Mutating a nanobody against a Bacteroidota DUF4625 protein

The surface this nanobody covers is made mostly of β-strands, where aromatic and aliphatic side chains lie among acidic ones and a loop borders the site. It belongs to a DUF4625 domain-containing protein from Bacteroidota. Every complex described here is a model, and every outcome is a prediction drawn from those models, with nothing measured.

Target sequence: MKKTSFLLLAIAAFLSITSCKSCKDDLYPLELQNFDVRWFDDDNSGTQTAGDALTFGVQINSTDPDSDSQYVTEWEFTYYVNNSFGGLLRGDDHIQTNSLYFDADVAIGNLALPGPGILQQGDVVEFRLWARDNHGTELEHTHRFVIEE

Starting nanobody sequence: QVQLVESGGGLVQTGDSLRLSCAASGRTDSIKVMGWFRQAPGKERELVAAITRSGRGAYYADFAKGRFTISRDNAKNMLYLRMSSLKPEDTAVYYCAALLKGLITGFEDYYDYWGQGTQVTVSS

Co-folded model of the target and the binder:
């Protein structure tokens, strides 16, 4: 069994070498400790409308007990309207932090696509968080809502 | 400080393809977003496409969707615009632009640095 398995493992290892370029070292993930979203109903409609605002509080931590070994190097907080990229709200690169906090205040009516981008009822708005550490490990999170009126 | 130099423009025929390049130099590690704008004679400068440093966010104007592809090579400090199915309406000076800071909405006023432009002329 072991010797037959060794031969098969050697063949499998050869084949895995040709496909293993996608193998990643993901020993310690990035943790989304907090993604707090608060809604301000500026027009007192009781619904999520273009006149409202959102406040984000976001905390990302490395999880490696050795804080010098894992750190965020790059991140982006973006928005999309109807799956079309609208813009970059926050972001940084060439950093080294094992604990990343940011906040953002977003007036919904200020979210526009270039051109005639006025938000309308039925538009889908997404806020997308992406972060990468020094080992290439990534964190993604999306907050989504639909403009109701 | 960032310098942007476009290349790859020229005279082509309707239906042809063309690839524009933009070489960035200087403090390129701080560039958050790069974009291509164009300005046809007698018209306002308009956004064609924009891309985040990670490449994960990419915007295309309606006229560019399906025909143009923006891409970025951060190791080489290059921005590209591959244009296919070109039309006479695409005739314009094409500008590379870079945004180093903060929030963007895709409007030209937010871009900090600009190239000199490269002429694209599409004949019928």
């Amino acid at each position: 069994m072991k010797k037959t398995s060794f031969l098969l493992l050697a063949i499998a290892a050869f084949l895995s070498i040709t496909s293993c370029k996608s193998c990643k070292d993901d020993l310690y993930p990035l943790e989304l400790q907090n993604f707090d979203v608060r809604w301000f109903d500026d027009d007192n409609s009781g619904t999520q409308t273009a006149g409202d605002a959102l406040t984000f509080g976001v905390q990302i931590n490395s999880t490696d007990p050795d804080s010098d070994s894992q750190y965020v190097t790059e991140w982006e907080f973006t928005y999309y309207v109807n799956n079309s990229f609208g813009g970059l709200l926050r972001g940084d690169d060439h950093i080294q932090t094992n604990s990343l906090y940011f906040d953002a205040d977003v007036a919904i009516g200020n979210l526009a696509l270039p051109g005639p981008g006025i938000l309308q009822q039925g538009d889908v708005v997404e806020f997308r968080l992406w972060a990468r550490d020094n080992h290439g490990t990534e964190l993604e999170h999306t907050h989504r809502f639909v403009i109701e009126e | 400080q960032v310098q942007l130099v476009e290349s790859g423009g020229g005279l082509v025929q309707t239906g042809d393809s063309l690839r524009l390049s933009c070489a960035a130099s200087g403090r390129t590690d701080s560039i958050k977003v790069m974009g291509w704008f164009r300005q046809a004679p007698g018209k306002e400068r308009e956004l064609v496409a924009a891309i985040t440093r990670s490449g994960r966010g990419a915007y295309y104007a309606d006229f560019a969707k399906g025909r143009f592809t923006i891409s970025r090579d951060n190791a080489k400090n290059m921005l590209y615009l591959r244009m296919s199915s070109l039309k006479p309406e695409d005739t314009a000076v094409y500008y590379c632009a870079a945004l180093l800071k903060g929030l963007i909405t895709g409007f030209e006023d937010y871009y900090d640095y600009w190239g000199q432009g490269t002429q694209v002329t599409v004949s019928s």

Residues are numbered sequentially along each chain, not by an antibody scheme. At the start, the binder's CDR1 lies against target L88, D92, D93 and H94. CDR2 covers target E76, Y80, F85, W130 and E140 and also reaches D93 and P114, while CDR3 touches G87 and L89. Each mutant is made from the best design so far, called the parent, and is compared with it.

1. T105V, in CDR3, is predicted to improve binding. The threonine only grazes target G86 and P114, whereas valine packs on F85 and forms a backbone-to-backbone hydrogen bond with G86. Valine has nearly the same shape with a methyl in place of the hydroxyl, which probably suits the aromatic neighbor and lets the main chain settle against the target strand. Binder D29 stops packing on target H94, and binder T52 on target E76, but the gains appear to outweigh these losses. This mutant becomes the parent.

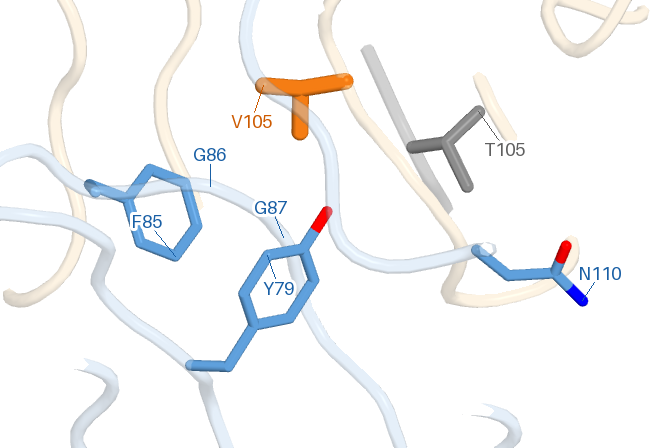
T105V near target Y79, F85, G86, G87 and N110, with the old side chain in gray, the new one in orange and target residues in blue. Each close-up shows one of several predicted models, with close polar atoms joined by dashes; some don't hold up in repeat predictions, and the text doesn't count them.

2. K101R, also in CDR3, is expected to make little difference. Neither lysine nor arginine keeps a steady contact with the target, so exchanging one positive side chain for another has little to act on. The parent keeps K101.

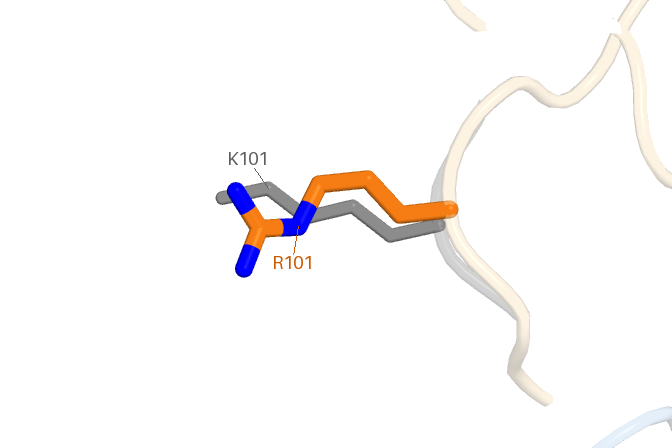
K101R, with no target residue close enough to be drawn.

3. For S54R, in CDR2, the predicted effect is negative. The serine hydrogen-bonds to target E76 through both its backbone and its side chain, and packs on W130. Arginine gives these up for a salt bridge with E74, and binder T52 also loses its hydrogen bond to E76. The new charge sits close to target R132, so repulsion and the loss of the E76 bonds probably cost more than the salt bridge returns. S54 stays.

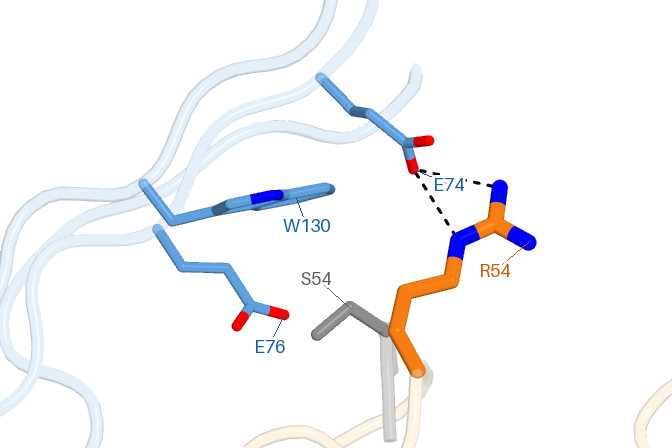
S54R beside target E74, E76 and W130.

4. G57V, in CDR2, is expected to hurt badly. The glycine makes only glancing contact with target Y80 and F85, and with valine the model finds no reliable placement for the binder. There are thus no new contacts to interpret. A branched side chain may not fit here, or the loop may need a backbone shape that glycine adopts more easily. The mutation is dropped.

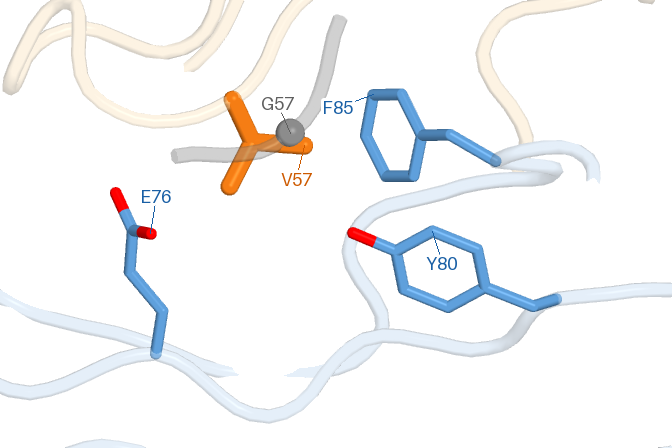
G57V with target E76, Y80 and F85.

5. S54D is predicted to impair binding severely. The serine's contacts with target E76 and W130 give way to a complex too uncertain to read. A likely cause is that aspartate puts a negative charge next to E76, and its side chain normally has no hydrogen to donate to that carboxylate. The parent is unchanged.

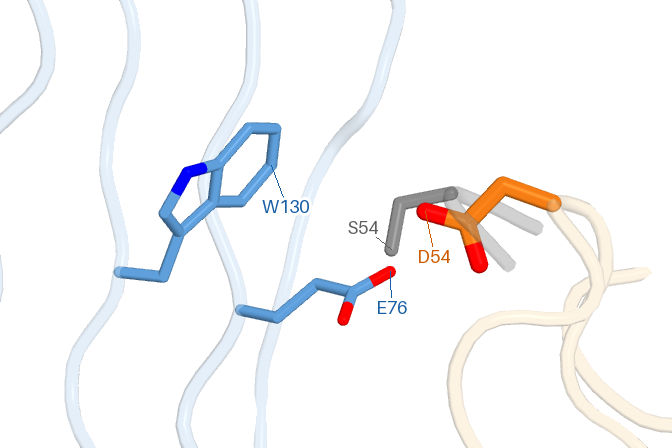
S54D next to target E76 and W130.

6. With G57L, the predicted effect is strongly negative. Leucine might seem a good partner for target Y80 and F85, which the glycine hardly reaches, but no dependable binding pose emerges. Leucine branches farther from the backbone than valine does, so the trouble is probably not specific to valine's shape. G57 is retained.

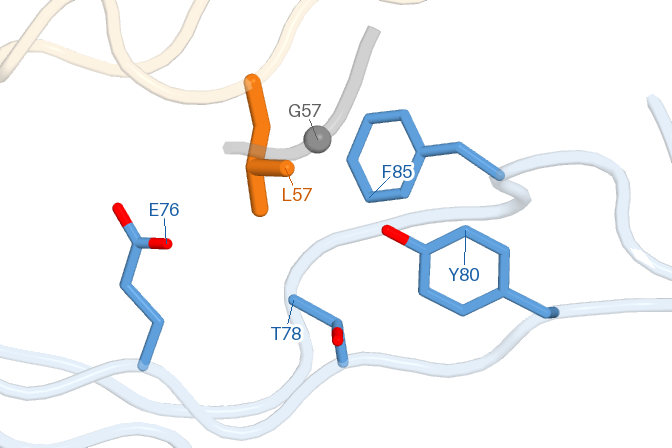
G57L among target E76, T78, Y80 and F85.

7. R53K, in CDR2, is predicted to leave binding about the same. Arginine packs on target D93 and forms a salt bridge with it, and lysine does both as well. This suggests that a long, positive side chain is enough, with no special need for arginine's guanidinium group. With nothing gained, R53 remains.

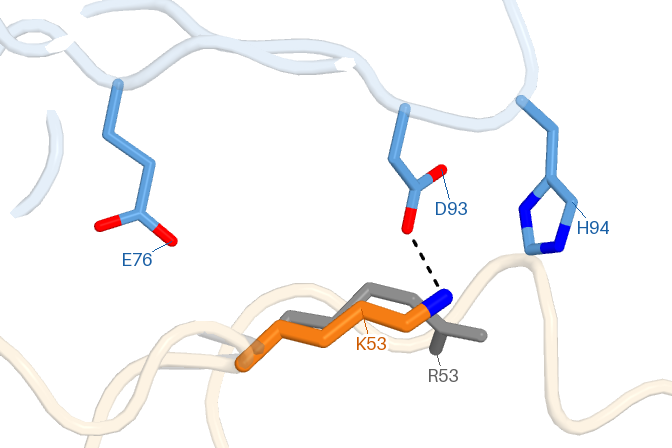
R53K near target E76, D93 and H94.

8. The CDR3 mutation I104L has an essentially neutral predicted effect. Both isomers pack on target Y79, as suits hydrophobic side chains beside an aromatic ring. The backbone hydrogen bond between binder V105 and target G86 disappears without an evident penalty, so that bond alone may not account for the benefit of T105V. The parent keeps I104.

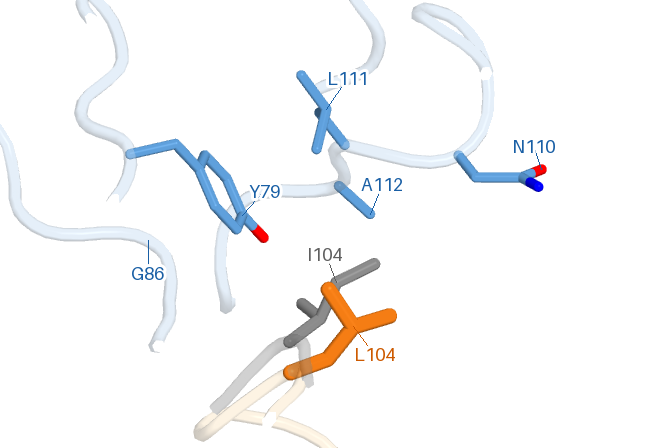
I104L with target Y79, G86, N110, L111 and A112.

9. L103Q, in CDR3, is expected neither to help nor to hurt. In the parent, leucine meets target L88 through a backbone-to-backbone hydrogen bond, and glutamine preserves it. Because the contact runs through the main chain, a change from nonpolar to polar plausibly matters little. Binder Y59 stops packing on target F85, with no clear net cost. The mutation is not carried forward.

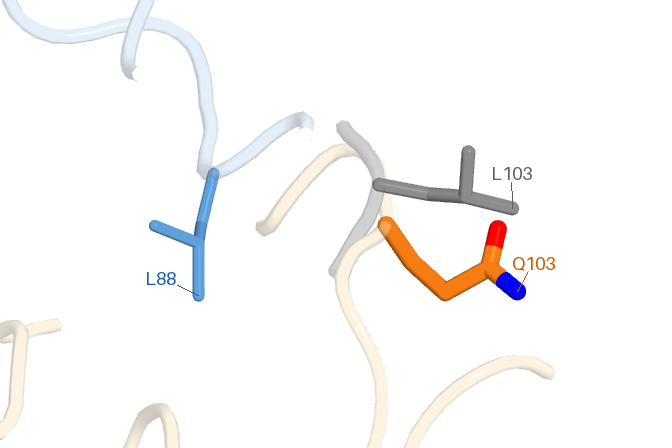
L103Q beside target L88.

10. S54N is expected to help. Serine bonds to target E76 and packs on W130, while asparagine hydrogen-bonds to both E74 and E76. Its neutral amide can donate to the two carboxylates, probably without the repulsion that aspartate would meet from them or arginine from R132. Along with the W130 contact, the mutant loses binder K32's salt bridge with target D93, T52's hydrogen bond to E76 and R53's packing on D93. Since S54R also lost the T52 bond, that loss alone is unlikely to explain arginine's result. The new parent carries S54N/T105V.

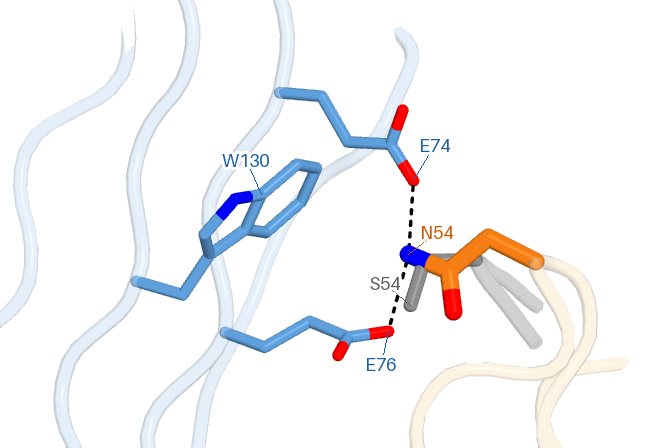
S54N with target E74, E76 and W130.

11. G57R is predicted to impair binding greatly. Where glycine merely brushes target Y80 and F85, arginine packs on both, hydrogen-bonds to Y80 and forms a salt bridge with E76. It also comes close to the like charge of target R128. That repulsion may contribute, but uncharged valine and leucine fare badly too, so crowding or backbone strain is the more consistent explanation. More contacts need not mean better predicted binding, and G57 stays.

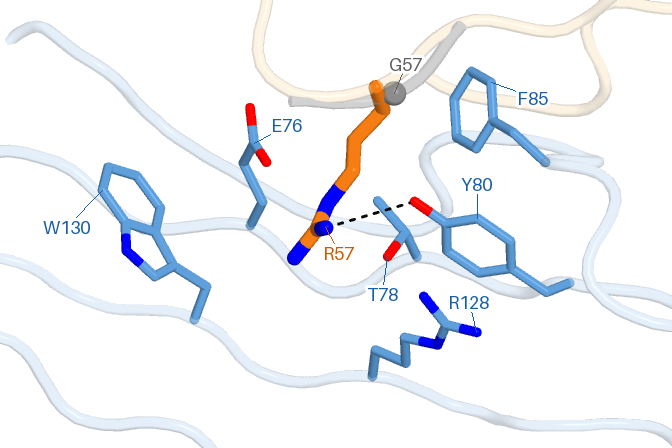
G57R surrounded by target E76, T78, Y80, F85, R128 and W130.

12. For T52V, in CDR2, the predicted effect is large and negative. The threonine packs on target F85, and the valine mutant cannot be placed on the target with confidence. The contacts do not explain this, because the hydrogen bond from T52 to target E76 is already absent in the parent. The hydroxyl may help shape the loop or suit the polar surroundings. The same exchange that is favored at binder position 105 is rejected here.

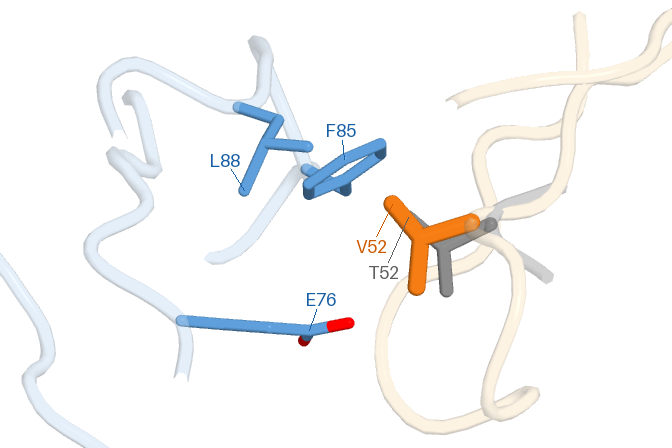
T52V near target E76, F85 and L88.

13. D29F, in CDR1, is not expected to change binding appreciably. Aspartate scarcely touches target H94, and phenylalanine packs against it. An isolated contact at the edge of the site may add too little to matter, particularly if much of the ring remains exposed to water. D29 is kept.

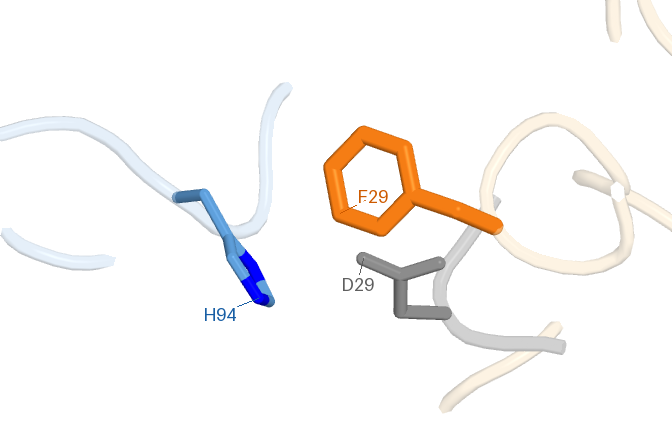
D29F beside target H94.

14. K32A, also in CDR1, is expected to hurt. Lysine packs on target L88, which the short alanine can hardly reach. The hydrocarbon stretch of a lysine can serve as a packing surface, and its loss is a plausible cause. Removing a positive charge near target D92 and D93 may add to the cost, although K32 has no salt bridge with either in this parent. The lysine stays.

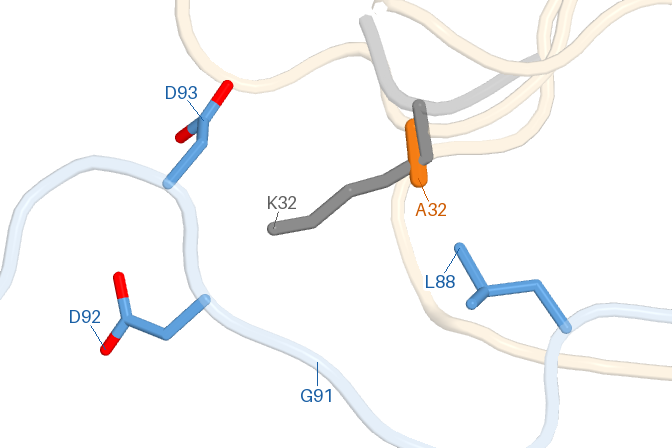
K32A with target L88, G91, D92 and D93.

15. G57M is predicted to impair binding sharply. The glycine's light touch on target Y80 and F85 is replaced by no trustworthy pose at all. Methionine is unbranched and flexible, yet it fares like valine, leucine and arginine. Together these results suggest that the position has little room for a side chain or depends on glycine's backbone freedom. The parent keeps G57.

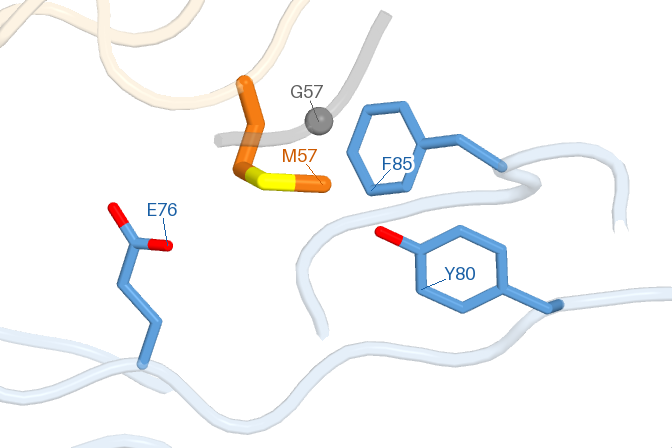
G57M near target E76, Y80 and F85.

16. For L103G, the predicted effect is positive. Glycine keeps the backbone hydrogen bond that leucine makes with target L88, and the new contacts appear in CDR1: binder K32 gains a salt bridge with target D92, and binder V33 packs on L88. Since the similarly bulky glutamine brings no benefit, removing the side chain may make room or relax CDR3, letting CDR1 sit closer. The mutation is carried forward.

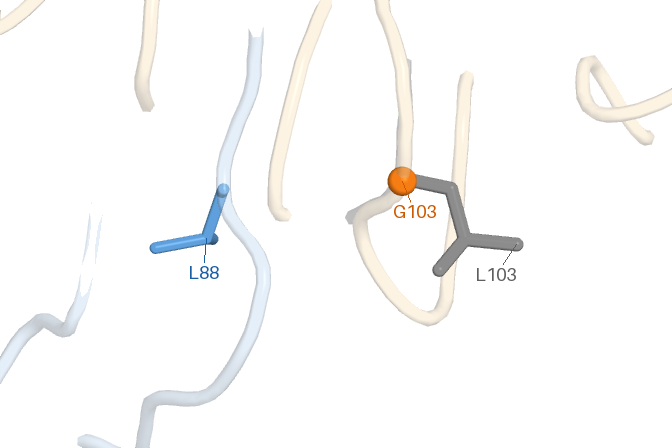
L103G beside target L88.

The best design overall is S54N/L103G/T105V. It is predicted to bind far better than the starting nanobody, and its interface is modeled with confidence.

Final nanobody sequence: QVQLVESGGGLVQTGDSLRLSCAASGRTDSIKVMGWFRQAPGKERELVAAITRNGRGAYYADFAKGRFTISRDNAKNMLYLRMSSLKPEDTAVYYCAALLKGGIVGFEDYYDYWGQGTQVTVSS

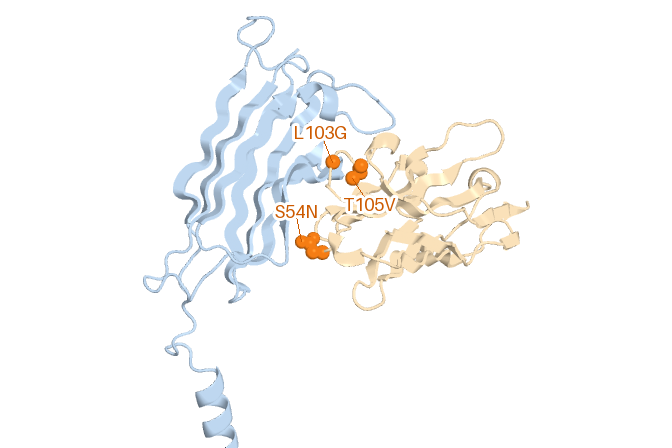
The whole final complex, with the target in pale blue, the binder in pale orange and the side chains that differ from the start as orange spheres.

For this target, the predictions favor a CDR3 that pairs its backbone with the strand carrying target G86 and L88. Glycine is preferred at binder position 103, and hydrophobic side chains suit the next two: I104 packs on target Y79, N110 and L111, and V105 on F85 and G86. Binder T52 and Y59 also cover F85, with Y59 extending to P114, while K32 and V33 cover L88.

The target's acidic residues are best met with matched partners. The models favor a neutral hydrogen-bond donor, asparagine, at binder position 54 for target E74 and E76. Long positive side chains serve elsewhere, with K32 facing target D92 and arginine or lysine at 53 facing D93. Binder R56, which was not varied, pairs with target E140, packs on W130 and makes a backbone hydrogen bond to Y80.

The predictions argue against a charge of either sign at binder position 54, a sizable side chain at 57, valine in place of T52 and shortening K32 to alanine. The mutations tried at 29 and 101, which have little contact with the target, offer no predicted gain.